# Tuning an antibody against a DUF4248 protein

The target is a DUF4248 domain-containing protein from Bacteroidaceae, possibly a single domain of the full protein. Its site comprises a helical surface and an adjoining loop.

Target sequence: MIQEEKAFIIKAYDKAELAELYSPGRTAAAALQTLYRWMQRNMPLQKELNEAGYNKYRHSFLKHEVAIIVKHLGEP

Starting antibody Fv: VH: QVQLVQSGAEVKKPGASVKVSCKASGYTFTFGFIHWVRQAPGQGLEWMGYINTSNGETKYNEKFRGKATMTSDTSASTAYMELSSLRSDDTAVYYCARSPFFSTGLDYWGQGTTVTVSS VL: DIVMTQSPSTLSASVGDRVTITCKASQDVGFAVAWYQQKPGKAPKLLISDAESLESGVPSRFSGSGSGTEFTLTISSLQPDDFATYFCQQGGEDRSTFGQGTKLEIK

Predicted structure:
């Protein structure tokens, strides 16, 4: 039996949801902390998100923000 | 190390205005937000608003709309908050504080600026 | 605005006690809650970000938990240095609000 790998789709995600895709098997809080650490250390990512109007106070990353994140960090 | 240094204490009469400065160092000033928080004597913390230091965008607590004006000068790595038409109940300690670009919370705070409004 | 309600308003405890402070949001705020310690005459100090993330330099006896509308700050073994006022803060959407504070008094 061949088990298909689920393809990652660029769309809007809850921030914890995306973080869990990057860090499977972690709690939501631990996954989010890890994702934030990677993003905080990536200055080109921060600049591009900032220019795209990223709002840290939203619960979700928008589709175009996810595209920027994937561009700099790769697919989960 | 990240540091926020605020301007000194002010004593003002009712009707005057005051401009408090908040000079940032130890990080890239345009990556993040500067928030202003007030604390009246013996009271809790009250969020006043923020400025996005990358583009000058502001958000105010509606209570302070028209009372407070938040600006920044990126060449001086300094945020400002001006309070207008001061009244005695504006007497408080005013803090500036930074939020990091991604996480929630105000991770570095200025030392506070006491504004006293009395006749 | 989202109201953050802390309980209790004042808490008396002894060194070594386990202490829990609760903060309830009037709406779902996800994980967007922070906890602060403030001592008299000093600026607040961030303890916990994003509900559960311990800030660098904060002793491991501090922990946060919760999501949605109910959040807790726990001090597992109270120390003399922990006598202070504690605030929660939500940072959801475009606006932020603080809880009214919890004064922790050591017996």
């Amino acid at each position: 039996m061949i088990q298909e790998e689920k393809a990652f789709i660029i769309k809007a995600y809850d921030k914890a949801e995306l973080a869990e895709l990057y860090s499977p098997g972690r709690t939501a809080a631990a996954a989010l902390q890890t994702l934030y650490r990677w993003m905080q250390r990536n200055m080109p990512l921060q600049k591009e998100l900032n220019e795209a109007g990223y709002n840290k106070y939203r619960h979700s990353f928008l589709k175009h923000e996810v595209a920027i994140i994937v561009k700099h960090l790769g697919e989960p | 190390q990240v540091q926020l240094v605020q301007s000194g204490a002010e004593v003002k009469k009712p009707g005057a205005s005051v401009k408090v400065s908040c000079k940032a160092s130890g990080y890239t000033f345009t990556f993040g937000f500067i928030h202003w928080v007030r604390q009246a004597p013996g009271q809790g913390l009250e969020w006043m608003g923020y400025i996005n230091t990358s583009n000058g965008e502001t958000k105010y607590n509606e209570k302070f709309r028209g009372k407070a004006t938040m600006t920044s000068d990126t060449s001086a790595s300094t945020a400002y908050m001006e309070l207008s038409s001061l009244r005695s109940d504006d007497t408080a300690v005013y803090y500036c504080a930074r939020s990091p670009f991604f996480s929630t919370g105000l991770d570095y705070w200025g030392q506070g600026t006491t504004v006293t409004v009395s006749s | 605005d989202i109201v953050m309600t802390q309980s209790p308003s004042t808490l008396s405890a002894s060194v070594g006690d386990r202490v829990t402070i609760t903060c309830k949001a009037s709406q779902d705020v996800g994980f967007a809650v922070a906890w602060y310690q403030q001592k008299p005459g000093k600026a607040p100090k961030l303890l916990i970000s994003d509900a559960e993330s311990l800030e660098s330099g904060v002793p491991s006896r501090f922990s946060g938990s919760g999501s949605g509308t109910e959040f807790t700050l726990t001090i597992s073994s109270l120390q003399p240095d922990d006598f202070a006022t504690y605030f929660c803060q939500q940072g959801g959407e475009d606006r932020s609000t603080f809880g009214q504070g919890t004064k922790l008094e050591i017996k």

Structures and outcomes alike are computed predictions, not assay measurements. Binder residues carry VH or VL, other residues are the target's, and numbering runs sequentially along each chain. Each step changes the incumbent, the best design so far.

## VH Ser54 to Tyr

Problem: VH Ser54, in CDR-H2, hydrogen-bonds to Asn50. Does Tyr leave predicted binding better or worse?

Solution: Better, and the change stays. Tyr lies against Lys47, Asn50 and Glu51 and hydrogen-bonds to Glu51, while VH Asn52 gains a bond to Asn50. The ring probably covers helical surface that Ser cannot reach.

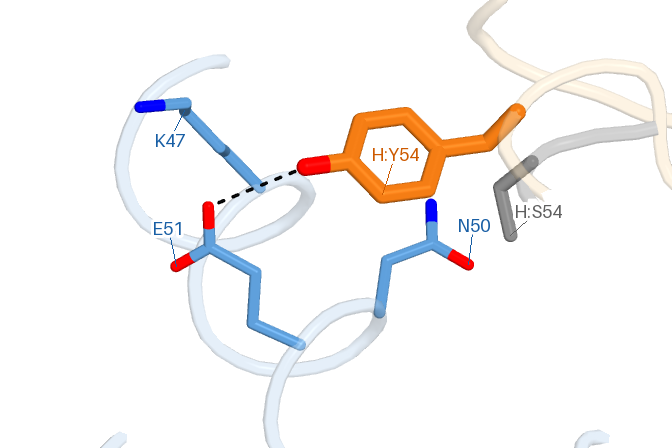
VH Ser54 (gray) to Tyr (orange), with target Lys47, Asn50 and Glu51 (blue). Dashes in these pictures mark polar contacts in a single prediction; the text follows the consensus of the predictions, so the two can differ.

## VL Asp50 to Tyr

Problem: VL Asp50, in CDR-L2, rests against Tyr36. Is the Tyr variant predicted to outperform the incumbent?

Solution: No, it underperforms, so Asp stays. Tyr still meets Tyr36, but VL Phe31 loses contact with Leu32. The added bulk seems to bring no new partner.

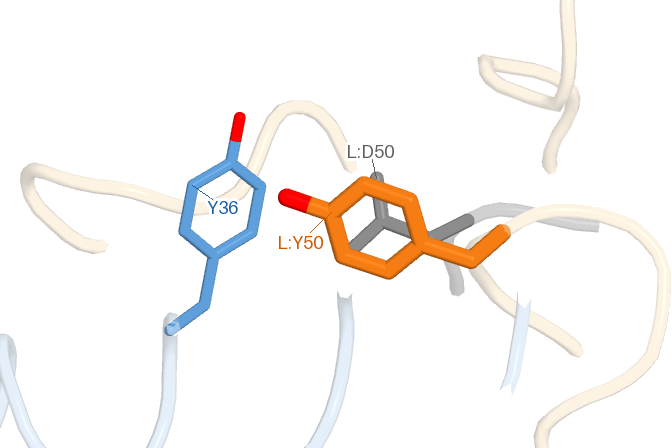
VL Asp50 to Tyr, with target Tyr36.

## VH Phe102 to Gln

Problem: VH Phe102, in CDR-H3, nestles among Tyr36, Met39, Gln40, Gln46, Leu49 and target Tyr54, its backbone hydrogen-bonding to Gln40. Does Gln make a better predicted binder?

Solution: No, a far worse one, and Phe stays. The complex cannot be modelled reliably, so the new contacts are unknown. A polar amide probably suits this largely hydrophobic pocket poorly.

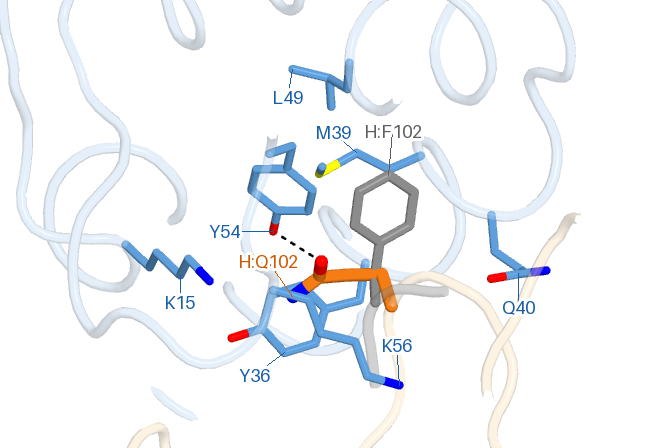
VH Phe102 to Gln, with target Tyr36, Met39, Gln40, Leu49 and Tyr54.

## VH Phe102 to Trp

Problem: VH Phe102 still occupies the pocket lined by Tyr36, Met39 and Leu49. Does predicted binding survive a change to Trp intact?

Solution: No, it weakens greatly, and Phe again stays. No dependable arrangement of the complex emerges. Trp is aromatic too, but its double ring may be too large for the space.

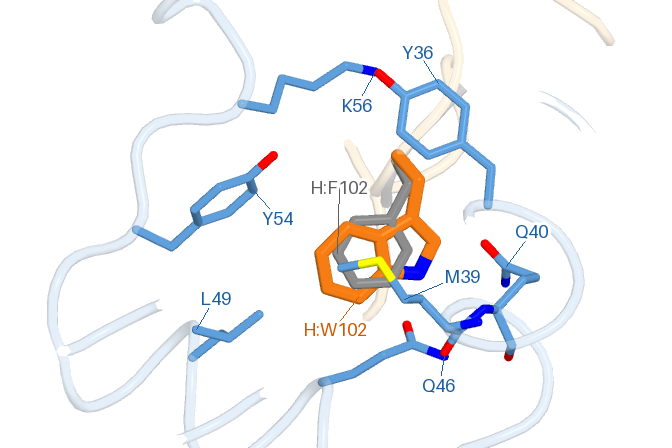
VH Phe102 to Trp, with target Tyr36, Met39, Gln46, Leu49 and Tyr54.

## VH Phe101 to Met

Problem: VH Phe101, in CDR-H3, touches Gln46, Leu49, Asn50 and target Tyr54, with a backbone hydrogen bond to Gln40. Is modelled binding better or worse with Met?

Solution: Far better, and Met joins the incumbent. It touches only Gln46 and Asn50, while VH Ser103 regains a contact with Tyr36 lost in the first step. These contacts do not explain so large a gain; perhaps a flexible side chain lets the loop settle more comfortably.

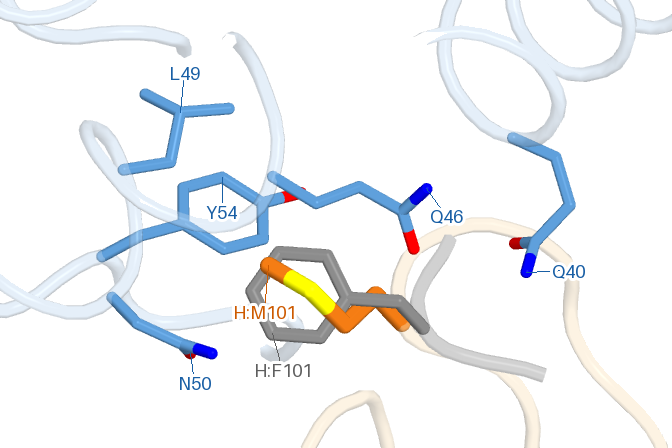
VH Phe101 to Met, with target Gln40, Gln46, Leu49, Asn50 and Tyr54.

## VH Met101 to Arg

Problem: VH Met101 now lies along Gln46 and Asn50. Would you expect Arg to outperform it?

Solution: The variant falls far short in the prediction, with no trustworthy placement on the target, so Met stays. Arg is also long and flexible, but its charge may be costly to bury beside the hydrophobic pocket.

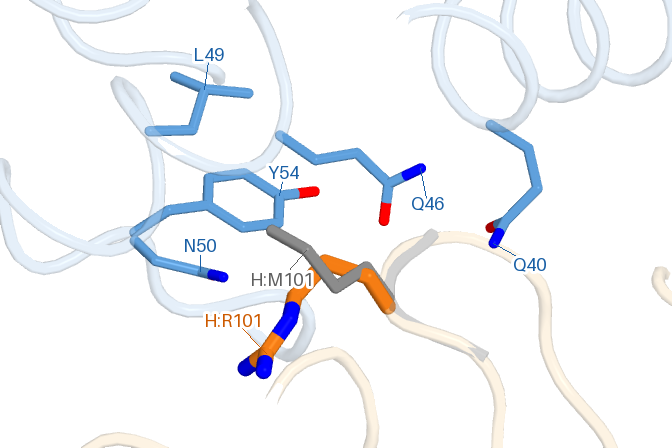
VH Met101 to Arg, with target Gln40, Gln46, Leu49, Asn50 and Tyr54.

## VH Tyr54 to Thr

Problem: VH Tyr54 currently covers Asn50 and Glu51. Does Thr make this a better binder in the prediction?

Solution: No, a worse one, so Tyr remains. Thr touches and hydrogen-bonds to Asn50 but misses Glu51. Elsewhere, VH Met101 gains backbone bonds, while VH His35 and VH Ser99 lose their bonds to Tyr57 and Lys56, respectively. A small polar group apparently cannot replace the ring's broad surface.

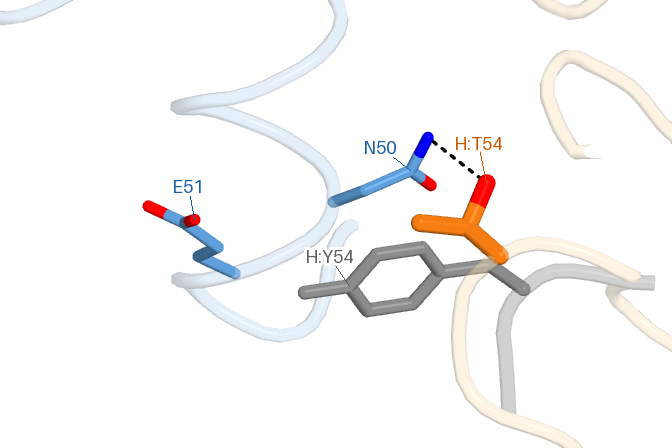
VH Tyr54 to Thr, with target Asn50 and Glu51.

## VH Pro100 to Trp

Problem: VH Pro100, in CDR-H3, hydrogen-bonds to Lys56 through its backbone. Does computed binding hold up with Trp?

Solution: No, it weakens sharply, and Pro is retained. Trp keeps the backbone bond and even reaches Gln40, so contacts alone do not explain the loss. Proline's rigidity may shape the loop that presents VH Met101 and VH Phe102.

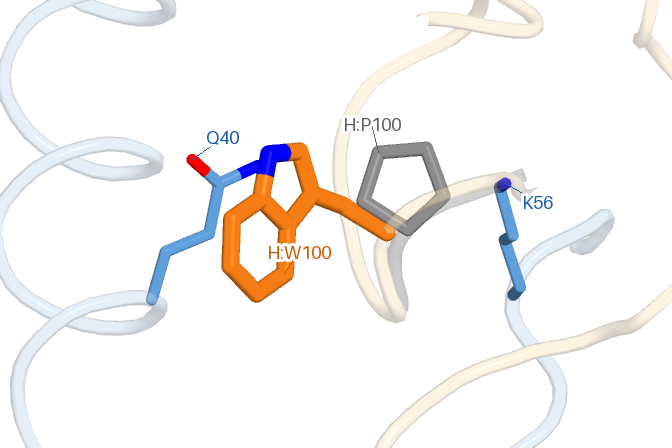
VH Pro100 to Trp, with target Gln40 and Lys56.

## VL Asp50 to Val

Problem: VL Asp50 still leans on Tyr36. Does Val leave predicted binding better or worse than the incumbent's?

Solution: Worse, so Asp remains. Val touches Leu32 as well as Tyr36, and backbone bonds form elsewhere, but VH His35 loses its bond to Tyr57 and VH Ser103 leaves Tyr36. Since Tyr also falls short, this position may prefer a small, acidic side chain.

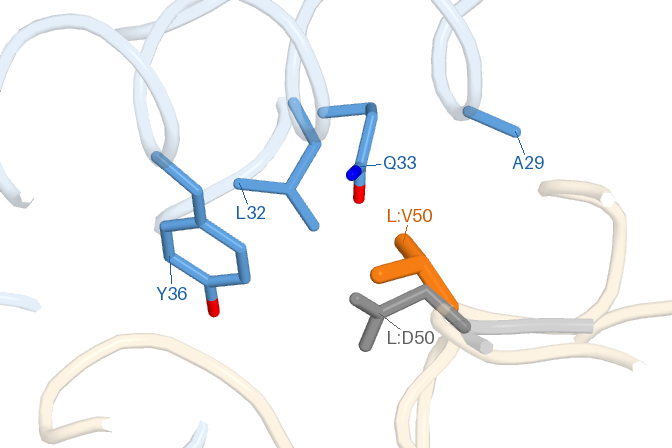
VL Asp50 to Val, with target Ala29, Leu32, Gln33 and Tyr36.

## VH Ser99 to Arg

Problem: VH Ser99, in CDR-H3, hydrogen-bonds to Lys56. Does the Arg variant beat the incumbent in modelled binding?

Solution: No, it trails by a wide margin, and Ser stays. Arg presses against Lys56 and Tyr57, bringing its positive charge near the lysine's. Repulsion, perhaps with crowding, is the likely cost.

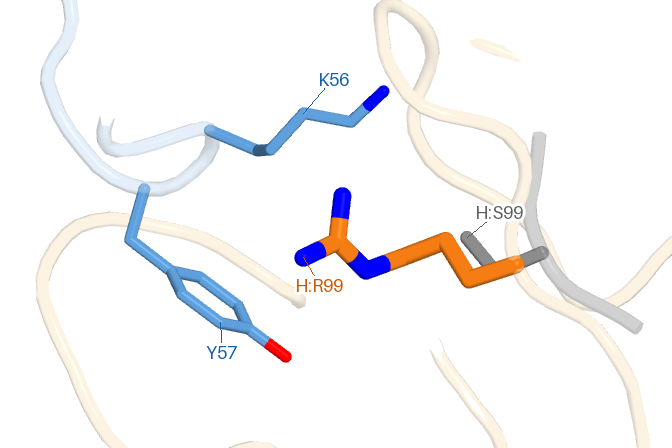
VH Ser99 to Arg, with target Lys56 and Tyr57.

## VL Glu93 to Thr

Problem: VL Glu93, in CDR-L3, only grazes Tyr57 and His59. Does Thr make a better predicted binder?

Solution: Yes, and it is carried forward. Thr merely brushes Tyr57, while VH His35 loses its bond to Tyr57 and VH Tyr54 loses touch with Glu51. The contacts offer no explanation, though a shorter, neutral residue may be easier to accommodate at this edge.

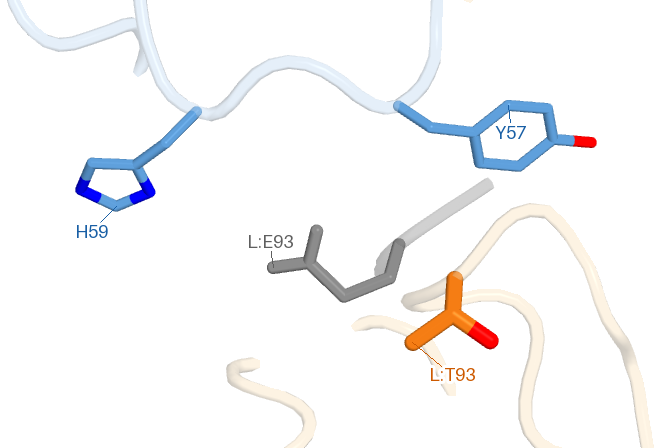
VL Glu93 to Thr, with target Tyr57 and His59.

## VL Phe31 to Ile

Problem: VL Phe31, in CDR-L1, sits over Ala28 and Ala29. Does predicted binding survive a change to Ile?

Solution: Yes, it is about equal, so the incumbent keeps Phe. Ile touches Ala29 and Leu32, apparently trading one hydrophobic contact for a comparable one.

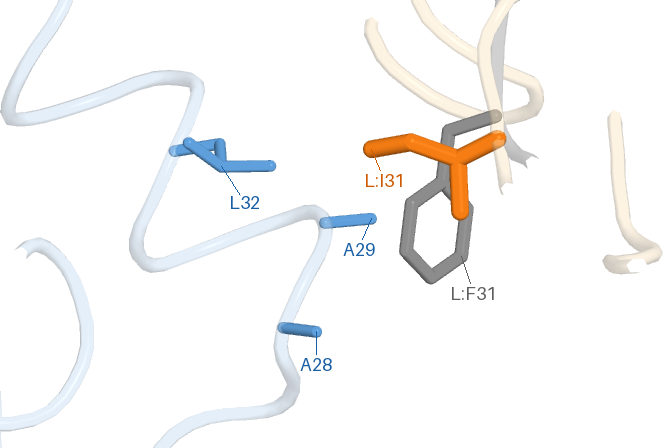
VL Phe31 to Ile, with target Ala28, Ala29 and Leu32.

## VH Phe31 to Gln

Problem: VH Phe31, in CDR-H1, rests on Met43, Gln46 and Lys47. Is computed binding better or worse with Gln?

Solution: Worse, and Phe stays. Gln touches Gln46 and hydrogen-bonds to the Met43 backbone, while VH Thr30 loses its backbone bond to Asn50. The new bond probably cannot repay the lost nonpolar packing.

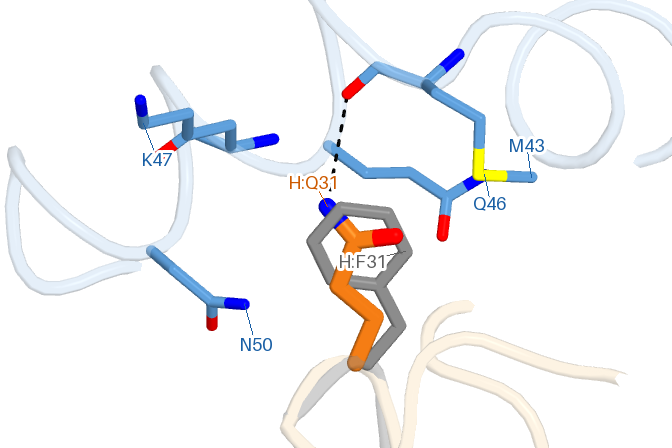
VH Phe31 to Gln, with target Met43, Gln46, Lys47 and Asn50.

## VH Phe33 to Tyr

Problem: VH Phe33, in CDR-H1, lies against Lys56 and Tyr57. Is the Tyr variant predicted to outperform the incumbent?

Solution: No, they are on par, so Phe remains. Tyr meets the same partners, suggesting that the ring does the work and the hydroxyl adds little.

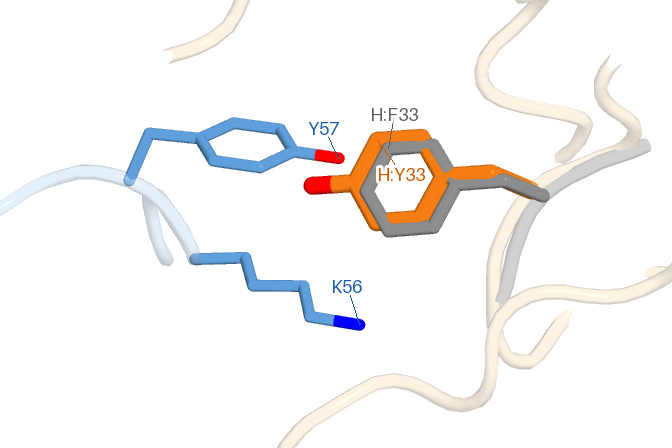
VH Phe33 to Tyr, with target Lys56 and Tyr57.

## VH Tyr54 to Arg

Problem: VH Tyr54 now contacts Asn50 alone. Does Arg improve predicted binding?

Solution: No, it is far worse, and Tyr stays. Arg touches Asn50 and Gly53 and hydrogen-bonds to both the side chain and backbone of Asn50. Those contacts do not account for the drop; a neutral ring may suit this surface better than a flexible, positively charged chain.

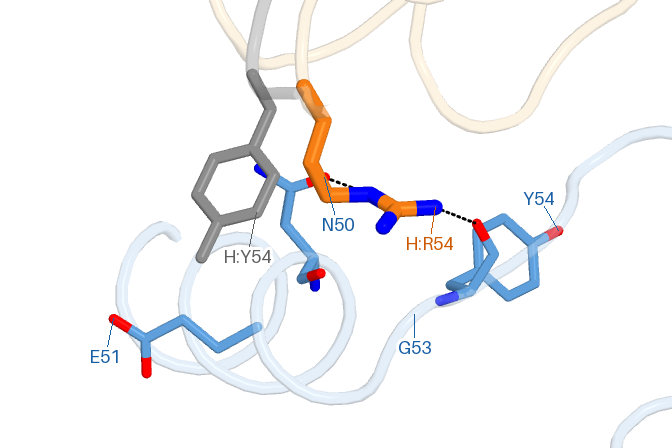
VH Tyr54 to Arg, with target Asn50, Glu51, Gly53 and Tyr54.

## VH Ser54 to Tyr, VH Phe101 to Met and VL Glu93 to Thr together

The best design overall carries these changes. It is predicted to bind far better than the start, and its interface is modelled with confidence.

Final sequence: VH: QVQLVQSGAEVKKPGASVKVSCKASGYTFTFGFIHWVRQAPGQGLEWMGYINTYNGETKYNEKFRGKATMTSDTSASTAYMELSSLRSDDTAVYYCARSPMFSTGLDYWGQGTTVTVSS VL: DIVMTQSPSTLSASVGDRVTITCKASQDVGFAVAWYQQKPGKAPKLLISDAESLESGVPSRFSGSGSGTEFTLTISSLQPDDFATYFCQQGGTDRSTFGQGTKLEIK

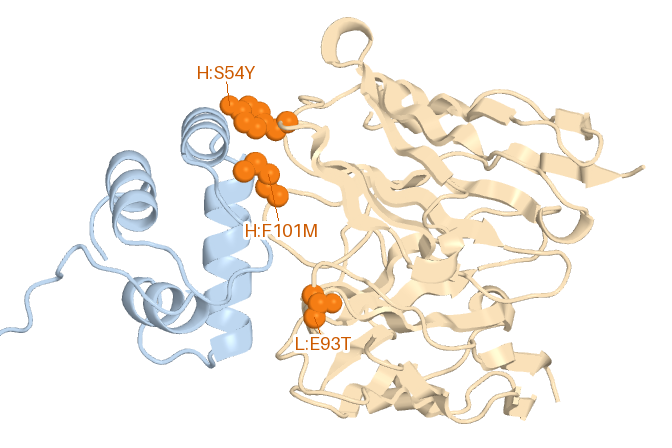
The final complex, with the target pale blue, the binder pale orange and the changed side chains as orange spheres.

What does this target want? The predictions favor an interface centred on CDR-H3, with VH Phe102 in the hydrophobic pocket, flexible, uncharged VH Met101 beside it, and rigid VH Pro100 and small, polar VH Ser99 bonding to Lys56.

Around that core, they favor aromatic rings: VH Phe31 on Met43, VH Tyr54 on Asn50, and Phe or Tyr at VH position 33 against Lys56 and Tyr57. In VL, they prefer Asp at position 50 and Thr over Glu at 93, and accept either Phe or Ile at 31.

They disfavor Arg at VH positions 54, 99 and 101, Trp at VH positions 100 and 102, and Gln in place of VH Phe31 or VH Phe102. Extra contacts or hydrogen bonds alone are a poor guide to predicted binding here.